How do you cover a greasy helical surface that is dotted with carboxylates? The nonpolar side chains favor burial, while the acids are costly to take out of water unless they get a polar partner. That is the problem this site poses for a nanobody (VHH). The target is a DUF1493 family protein from an unclassified Dyadobacter, or possibly one domain of it. Plausible as they may look, the structures and binding effects here are all computed, not measured.

Target sequence: MDLTLDSVRNFLLIKCGILPERISLQANFHKDLGMTFDEIDLLLNFVSDETSIFFSRQVKENMSDFFDLLMYIKIKEIEISYESISYSDLEISFASLEDALVKFN

Starting nanobody: DVQLQASGGGSVQAGGSLRLSCVASQNILSITVNGWYRQVPGSQRERVALIIGSRTIYAGSVEGRFTISRDNAKNSIYLQMNNLKPEDSAVYYCRALGIYDYWGQGTQVTVSS

The two are predicted to dock like this:
């Protein structure tokens, strides 16, 4: 269950024609990258296949940028590991997410 | 199951303030990521502010003007919105994301110039 930044960048370049330098955590899928819902759906299916995370239609429709995606993945990684999500586990995951955010940009 | 009830929206002039509230029907805020999103018709919801544990994160367009807070004893999430601009006009939704993804029903904010 290891999704890498390089695999996401490669997927977006090959499948959607999005240059890697346009990808940032604040880049909006629609407004900044011009992705259609079908292209967002393709990305989320790719992520689902790599992580075994389920994305419901409501989640897909409300997924706006890479920060939303990474946050959702981190929350689900904790959920898979535990029966419930604890406050301290979220803080630890978020510190790791902040490190990933720096590297992602 | 769990319901989030958003309130506090309304109409204000630019430069004004509003305080949004979101009450959860069960004690789940300490085990979820809590936040406020907003949506203008025809667009996707955009993230405005989040609380993850003791940390807060803001969209750049609202940083310094909006403050998110949480009161676990009241099962409530708040958004204090100051120096409002017409661009802040939207339906605001609260969210609690954890094992399940809960959204409030939305509350309209309208800022006139």
């Amino acid at each position: 269950m290891d999704l890498t930044l390089d695999s996401v960048r490669n997927f977006l370049l090959i499948k959607c024609g999005i240059l890697p330098e346009r990808i940032s955590l604040q880049a909006n899928f629609h407004k900044d990258l011009g992705m259609t819902f079908d292209e967002i759906d393709l990305l989320l299916n790719f992520v689902s296949d790599e992580t075994s995370i389920f994305f419901s239609r409501q989640v897909k429709e409300n997924m706006s940028d890479f920060f939303d995606l990474l946050m959702y993945i981190k929350i689900k990684e904790i959920e898979i590991s535990y029966e419930s999500i604890s406050y301290s586990d979220l803080e630890i995951s978020f510190a790791s997410l902040e490190d990933a955010l720096v590297k992602f940009n | 199951d769990v319901q989030l009830q958003a309130s506090g929206g309304g109409s204000v002039q630019a430069g004004g303030s509003l305080r949004l509230s979101c009450v959860a029907s069960q004690n789940i805020l300490s085990i979820t990521v809590n936040g406020w999103y907003r949506q203008v018709p025809g667009s996707q919801r955009e993230r405005v502010a989040l609380i993850i544990g003791s940390r807060t994160i803001y969209a750049g367009s609202v940083e310094g003007r909006f403050t998110i807070s949480r009161d676990n004893a009241k099962n409530s999430i708040y958004l204090q919105m100051n120096n409002l601009k017409p661009e802040d006009s939207a339906v605001y939704y609260c969210r609690a994301l954890g094992i399940y993804d809960y959204w409030g029903q939305g509350t309209q904010v309208t800022v006139s110039s």

Numbering runs sequentially along each chain, with no antibody scheme. Each trial is compared with the parent sequence, meaning the best design so far.

## Trial 1: positions 50, 52 and 54

The variant with glutamate in place of Leu50 and threonine in place of both Ile52 and Ser54 is predicted to bind worse. In the parent, these CDR2 residues behave differently: Leu50 and Ile52 rest against the target's Phe67 and Phe94, while Ser54 has no steady partner. The variant has no reliable pose, so I can only infer that a charge beside an aromatic ring is unwelcome.

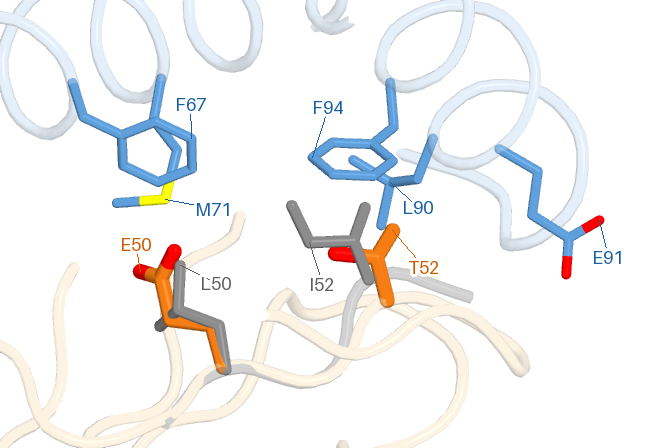
Thr52 and Glu50 overlaid on the earlier pose near target Phe67 and Phe94, with old side chains gray, new ones orange and target residues blue. The close-ups each come from a single predicted structure, whose polar contacts are dashed; some don't hold up in repeat predictions, and the text doesn't count them.

## Trial 2: positions 32, 97 and 98

This variant has valine in place of Thr32, isoleucine in place of Leu97 and aspartate in place of Gly98, and the predicted verdict is destabilizing for binding. In CDR3, the parent's Leu97 covers target Met71, Tyr72 and Ile75, and Gly98 grazes Ile75 and Glu79. An acid there might repel Glu79, though the variant's placement is too uncertain to tell.

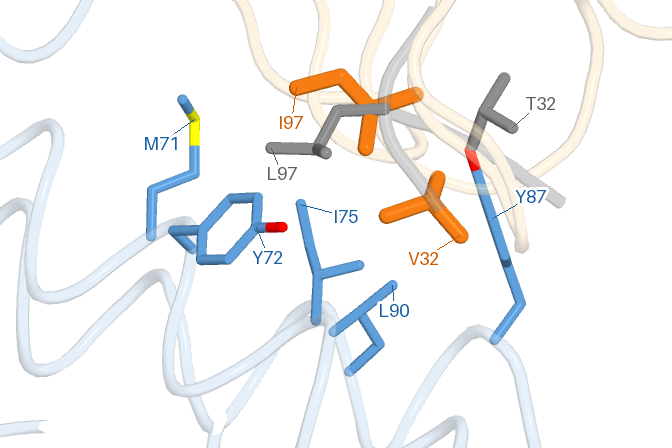
Ile97 and Val32 with target Met71, Tyr72, Ile75 and Leu90.

## Trial 3: positions 55, 95 and 98

Bottom line on methionine in place of Arg55, with tryptophan in place of both Arg95 and Gly98: poorer predicted binding. Methionine cannot reproduce Arg55's salt bridge to target Glu98, and two indoles arrive where the parent only brushes the target. Either could hurt, and no dependable complex emerges.

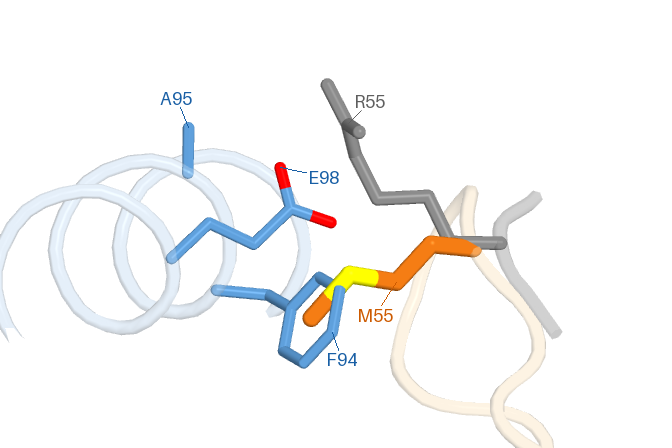
Met55 overlaid on the earlier pose beside target Phe94 and Glu98.

## Trial 4: positions 32, 33 and 52

With tryptophan in place of both Thr32 and Val33, and methionine in place of Ile52, the target is expected to be bound less well than by the parent sequence. Binder Val33 and Ile52 already meet target Ile75 and Phe94. Adjacent tryptophans in CDR1 may crowd that surface, but there is no trustworthy pose to check.

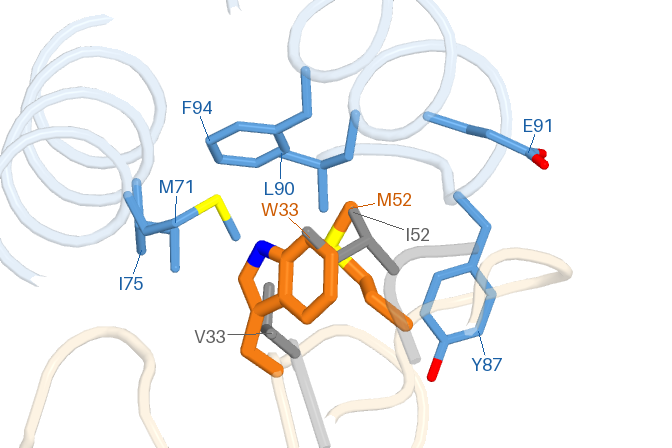
Trp33 and Met52 with target Met71, Ile75 and Phe94.

## Trial 5: positions 54 and 99

Next come glutamate in place of Ser54 and leucine in place of Ile99, and predicted affinity is roughly maintained. Leu99 keeps the backbone hydrogen bond to target Lys76 and the contact with Glu79, as befits a swap between isomers. Glu54 lands near the like charge of target Glu91 without an evident net cost. The parent stays.

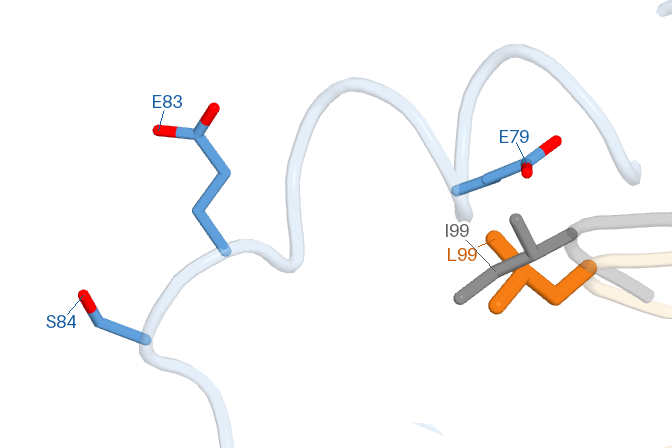
Leu99 with target Glu79, Glu83 and Ser84.

## Trial 6: positions 50 and 53

If we put phenylalanine in place of Leu50 and leucine in place of Gly53, the binder is expected to bind worse. Both add bulk to CDR2, where Leu50 already reaches target Phe67 and Gly53 skims Glu91. The pose becomes uncertain, perhaps for lack of room.

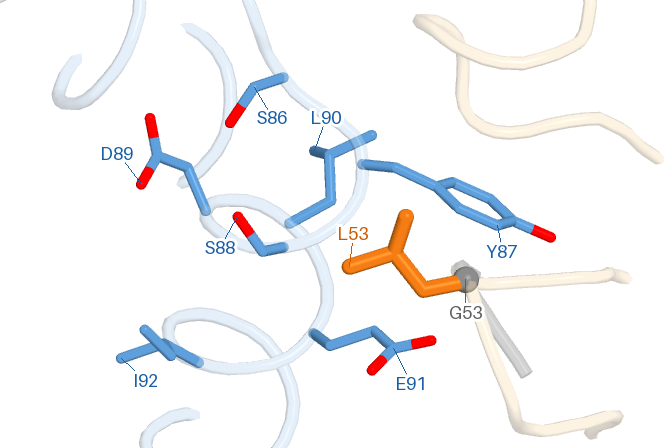
Leu53 overlaid on the earlier pose near target Tyr87, Leu90 and Glu91.

## Trial 7: positions 50 and 100

The variant with serine in place of Leu50 and aspartate in place of Tyr100 is predicted to bind far better. Ser50 still touches target Phe67, binder Val33 now reaches that ring too, and framework Tyr37 gains a hydrogen bond to target Asp68. Binder Leu97 loses target Tyr72, and Ile99 its bond to Lys76.

My reading is that the smaller side chain lets the surfaces settle together differently. Position 100 has no steady contact before or after, but an indirect contribution remains possible. Both substitutions are carried forward.

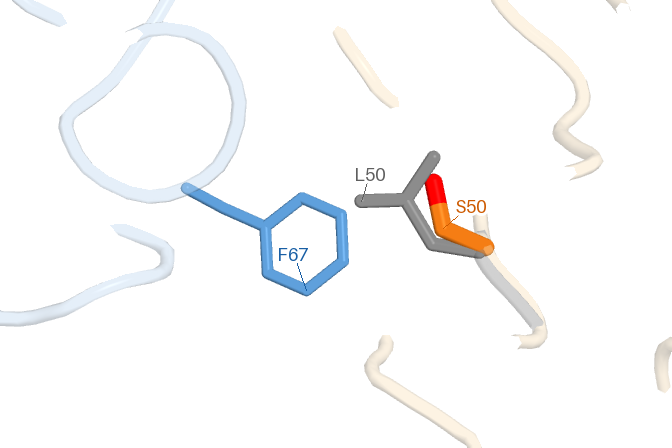
Ser50 beside target Phe67, with the old binder overlaid on the new pose.

## Trial 8: positions 31 and 50

Here the change is threonine in place of Ile31 and leucine in place of Ser50, and the computed verdict is destabilizing. Ile31 lies against target Tyr87 and Leu90, whereas Thr31 only grazes Leu90. The pose shifts, restoring the older contacts with target Tyr72 and Lys76 and parting binder Val33 from Phe67. That reversal suggests position 50 influences how the nanobody sits.

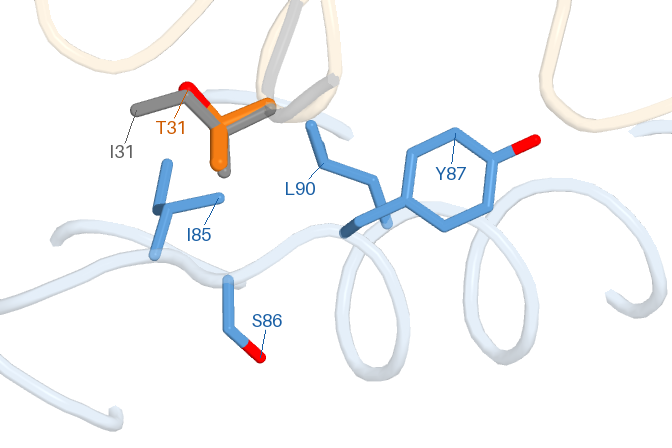
Thr31 near target Tyr87 and Leu90, with the old binder overlaid on the new pose.

## Trial 9: positions 52 and 55

For glycine in place of Ile52 and glutamate in place of Arg55, the bottom line is much poorer predicted binding. The parent's Arg55 pairs with target Glu98 and leans on Val102, so the reversed charge probably meets repulsion. Glycine also removes a side chain lightly touching the target's Met71, Phe94 and Leu97. No convincing pose remains.

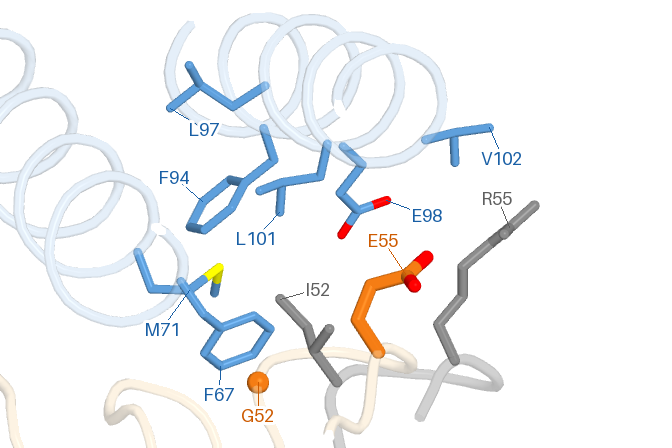
Glu55 and Gly52 with target Phe94, Leu97, Glu98 and Val102.

## Trial 10: positions 54, 95 and 98

Following glutamate in place of Ser54, leucine in place of Arg95 and lysine in place of Gly98, the target is predicted to be bound far worse than by the parent. By now Ser54 hydrogen-bonds to target Glu98, and Arg95 forms a salt bridge with Asp68. The variant, which cannot be placed reliably, strips side-chain partners from both acids. Glu54 is tolerated in trial 5, but that parent has no such bond to lose.

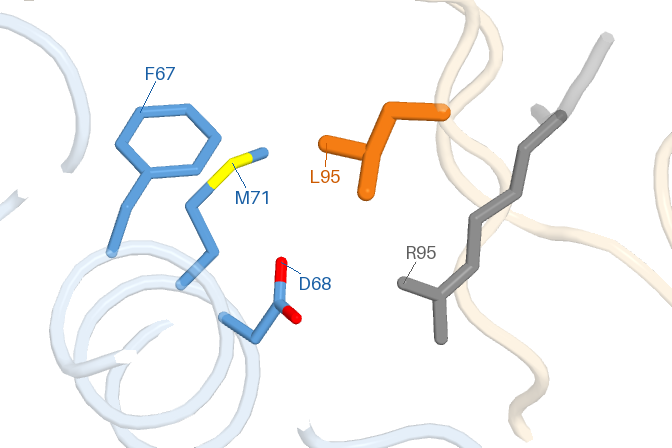
Leu95 with target Phe67, Asp68 and Met71.

## Trial 11: positions 31 and 99

With valine in place of both Ile31 and Ile99, modelled affinity holds about level. Val31 keeps target Leu90 but loses Tyr87, while position 99 trades target Glu79 for Leu90. Slightly shorter aliphatic side chains seem acceptable here, but the parent is retained.

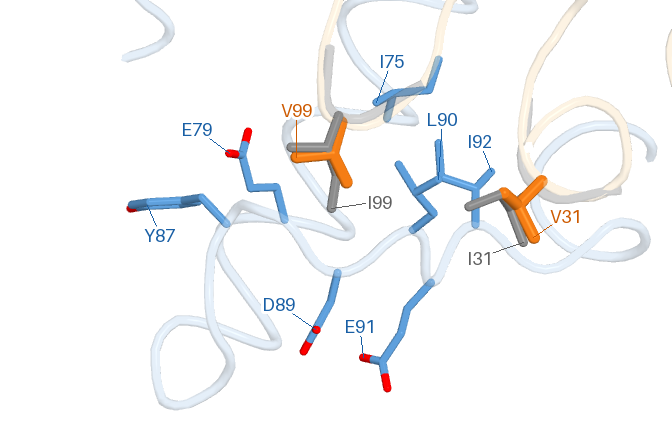
Val99 and Val31 with target Glu79, Tyr87 and Leu90.

## Trial 12: positions 31 and 50

Put arginine in place of Ile31 and leucine in place of Ser50, and the binder is expected to bind far worse, with no credible pose. Compared with trial 8, only position 31 differs. A long, charged side chain apparently suits the target's Tyr87 and Leu90 patch less well than threonine does.

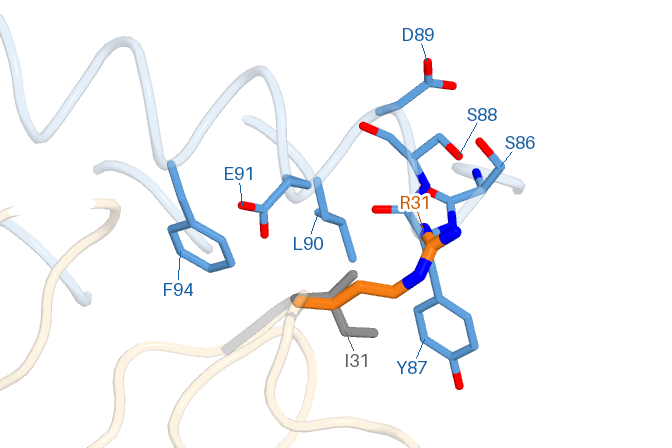
Arg31 overlaid on the earlier pose near target Tyr87, Leu90 and Glu91.

## Trial 13: positions 31 and 57

The variant with threonine in place of Ile31 and aspartate in place of Ile57 is predicted to bind far better. At CDR2 position 57, isoleucine touches target Leu25, Gln26 and Phe67. Aspartate gives up Leu25 but adds a hydrogen bond to Gln26, whose amide can donate to a carboxylate. Framework Arg47 also gains a backbone hydrogen bond to target Ser64.

Thr31 makes only light contact, and binder Arg55 loses its salt bridge. Asp57 therefore looks the likelier source of the gain, though it is never tested alone. Both substitutions join the parent sequence.

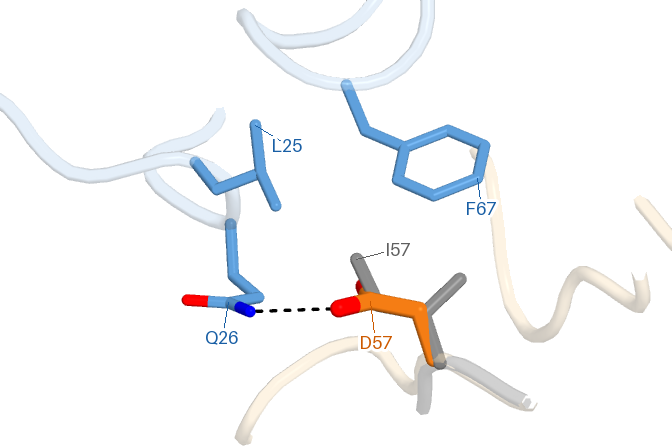
Asp57 with target Leu25, Gln26 and Phe67.

## Trial 14: positions 30, 33 and 97

This entry has arginine in place of Ser30, tryptophan in place of Val33 and tyrosine in place of Leu97, and is predicted to be strongly destabilizing. Arg30 gains a salt bridge to target Glu91. Trp33 keeps Met71 and Tyr97 keeps Tyr72 and Ile75, while framework Trp103 loses target Asn62. These contacts hardly explain the drop, although the larger rings may fit poorly.

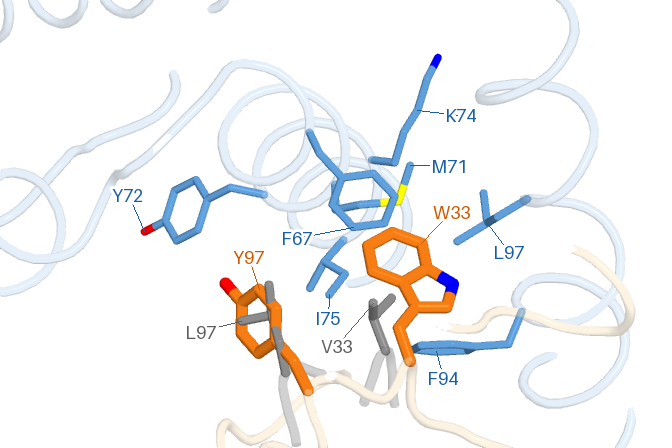
Trp33 and Tyr97 with target Met71, Tyr72 and Ile75.

## Trial 15: positions 32, 50 and 98

Bottom line on leucine in place of Thr32, alanine in place of Ser50 and lysine in place of Gly98: far poorer computed binding. Leu32 picks up target Leu90, Ala50 retains Phe67, and Lys98 skims Ile75 much as glycine does. Nothing in those contacts accounts for the loss.

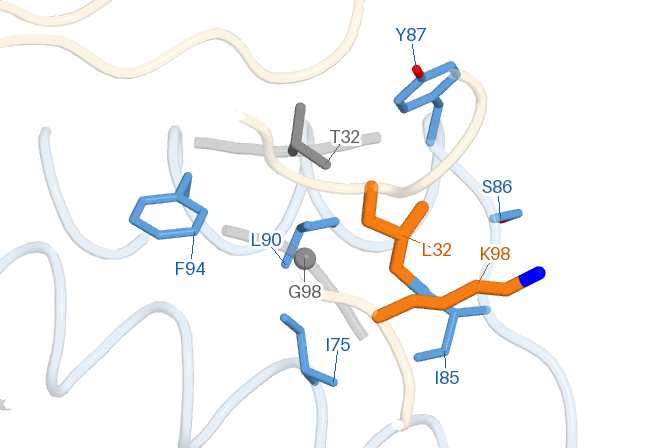
Leu32 and Lys98 with target Ile75, Leu90 and Phe94.

## Trial 16: positions 58 and 98

After threonine in place of Tyr58 and lysine in place of Gly98, the target is expected to be held less well than by the parent. Position 58 only brushes target Gln26 either way. Lys98 hydrogen-bonds to the backbone of target Leu90 and touches Ile92, but binder Val33 loses Met71. Glycine may allow a CDR3 shape worth more than the added contacts.

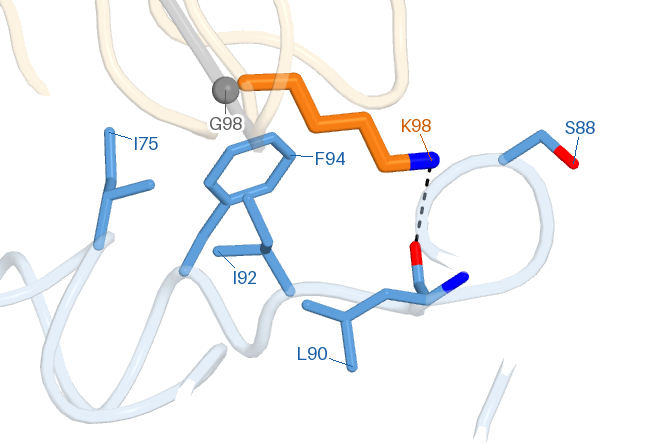
Lys98 with target Ile75, Leu90 and Ile92.

## Trial 17: positions 30, 31 and 99

With arginine in place of Ser30, isoleucine in place of Thr31 and leucine in place of Ile99, predicted affinity improves. Arg30 rests against target Glu91, without a salt bridge this time. The restored Ile31 covers Tyr87, Leu90 and Glu91, and Leu99 adds Leu90 to its Glu79 contact. Binder Val33 regains target Phe67, and Ser54 hydrogen-bonds to Glu98.

Enclosing target Leu90 from two loops plausibly helps, though the credit cannot be divided. All three substitutions are kept.

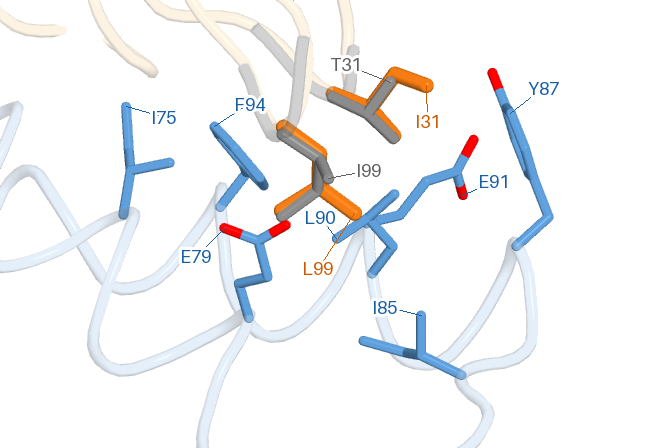
Leu99 and Ile31 with target Glu79, Tyr87, Leu90 and Glu91.

## Trial 18: positions 50, 52 and 99

If we install aspartate in place of Ser50, arginine in place of Ile52 and glutamate in place of Leu99, the binder is predicted to bind far worse. It adopts a different pose, with Asp50 paired to target Arg22, Arg52 against Gly17 and Glu99 grazing Ile14. The old side chains meet the target's Phe67, Leu97 and Leu90, respectively, and three new charges probably make that surface too costly to bury.

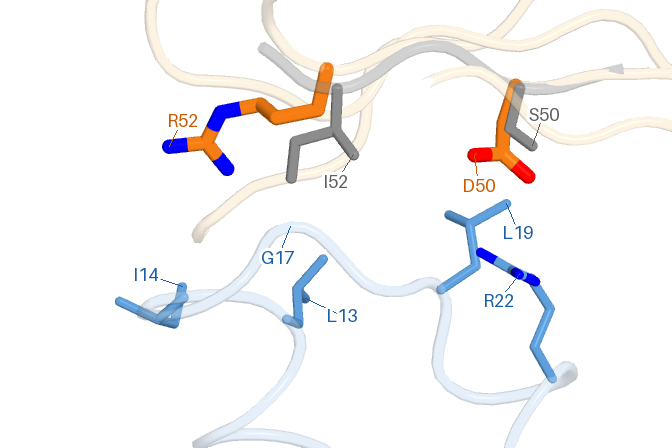
Arg52 and Asp50 near target Gly17, Leu19 and Arg22, with the old binder overlaid on the new pose.

## What this target wants

The best design comes from trial 17 and differs from the start by Arg30, Ser50, Asp57, Leu99 and Asp100. Its interface is modelled with confidence, and it is predicted to bind far better than the starting nanobody.

Final sequence: DVQLQASGGGSVQAGGSLRLSCVASQNILRITVNGWYRQVPGSQRERVASIIGSRTDYAGSVEGRFTISRDNAKNSIYLQMNNLKPEDSAVYYCRALGLDDYWGQGTQVTVSS

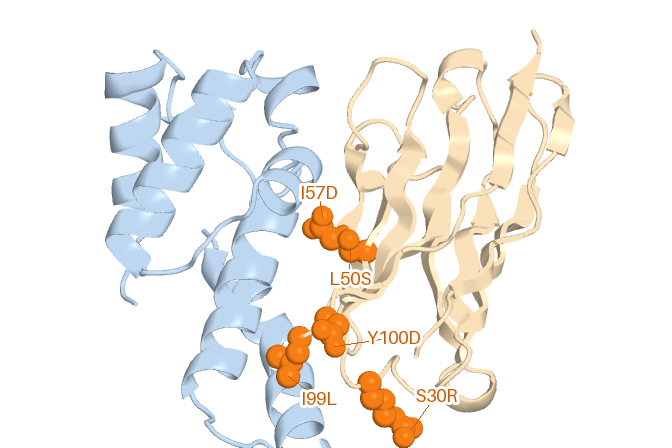
The whole final complex, with the target pale blue, the binder pale orange and side chains that differ from the start as orange spheres.

The predictions favor modest aliphatic side chains over the target's nonpolar patches: binder Ile31 and Leu99 around Leu90, Val33 on Phe67 and Met71, Ile52 on Leu97, and binder Leu97 on Ile75. They also favor serine at 50, beside target Phe67, and glycine at 98.

In the models, polar groups do best with specific partners. Binder Tyr37 and Arg95 engage target Asp68, Arg47 pairs with Asp65, Glu46 with Lys31, and Asp57 with Gln26. Binder Ser54 and Arg55 meet target Glu98, and Arg30 lies against Glu91.

The predictions argue against aromatic bulk at binder positions 33, 50 and 97, charges at 31, 50 and 52, and giving up Arg55 or Arg95. Since every trial changes several residues, treat these as tendencies, and remember that an extra salt bridge can accompany much weaker predicted binding.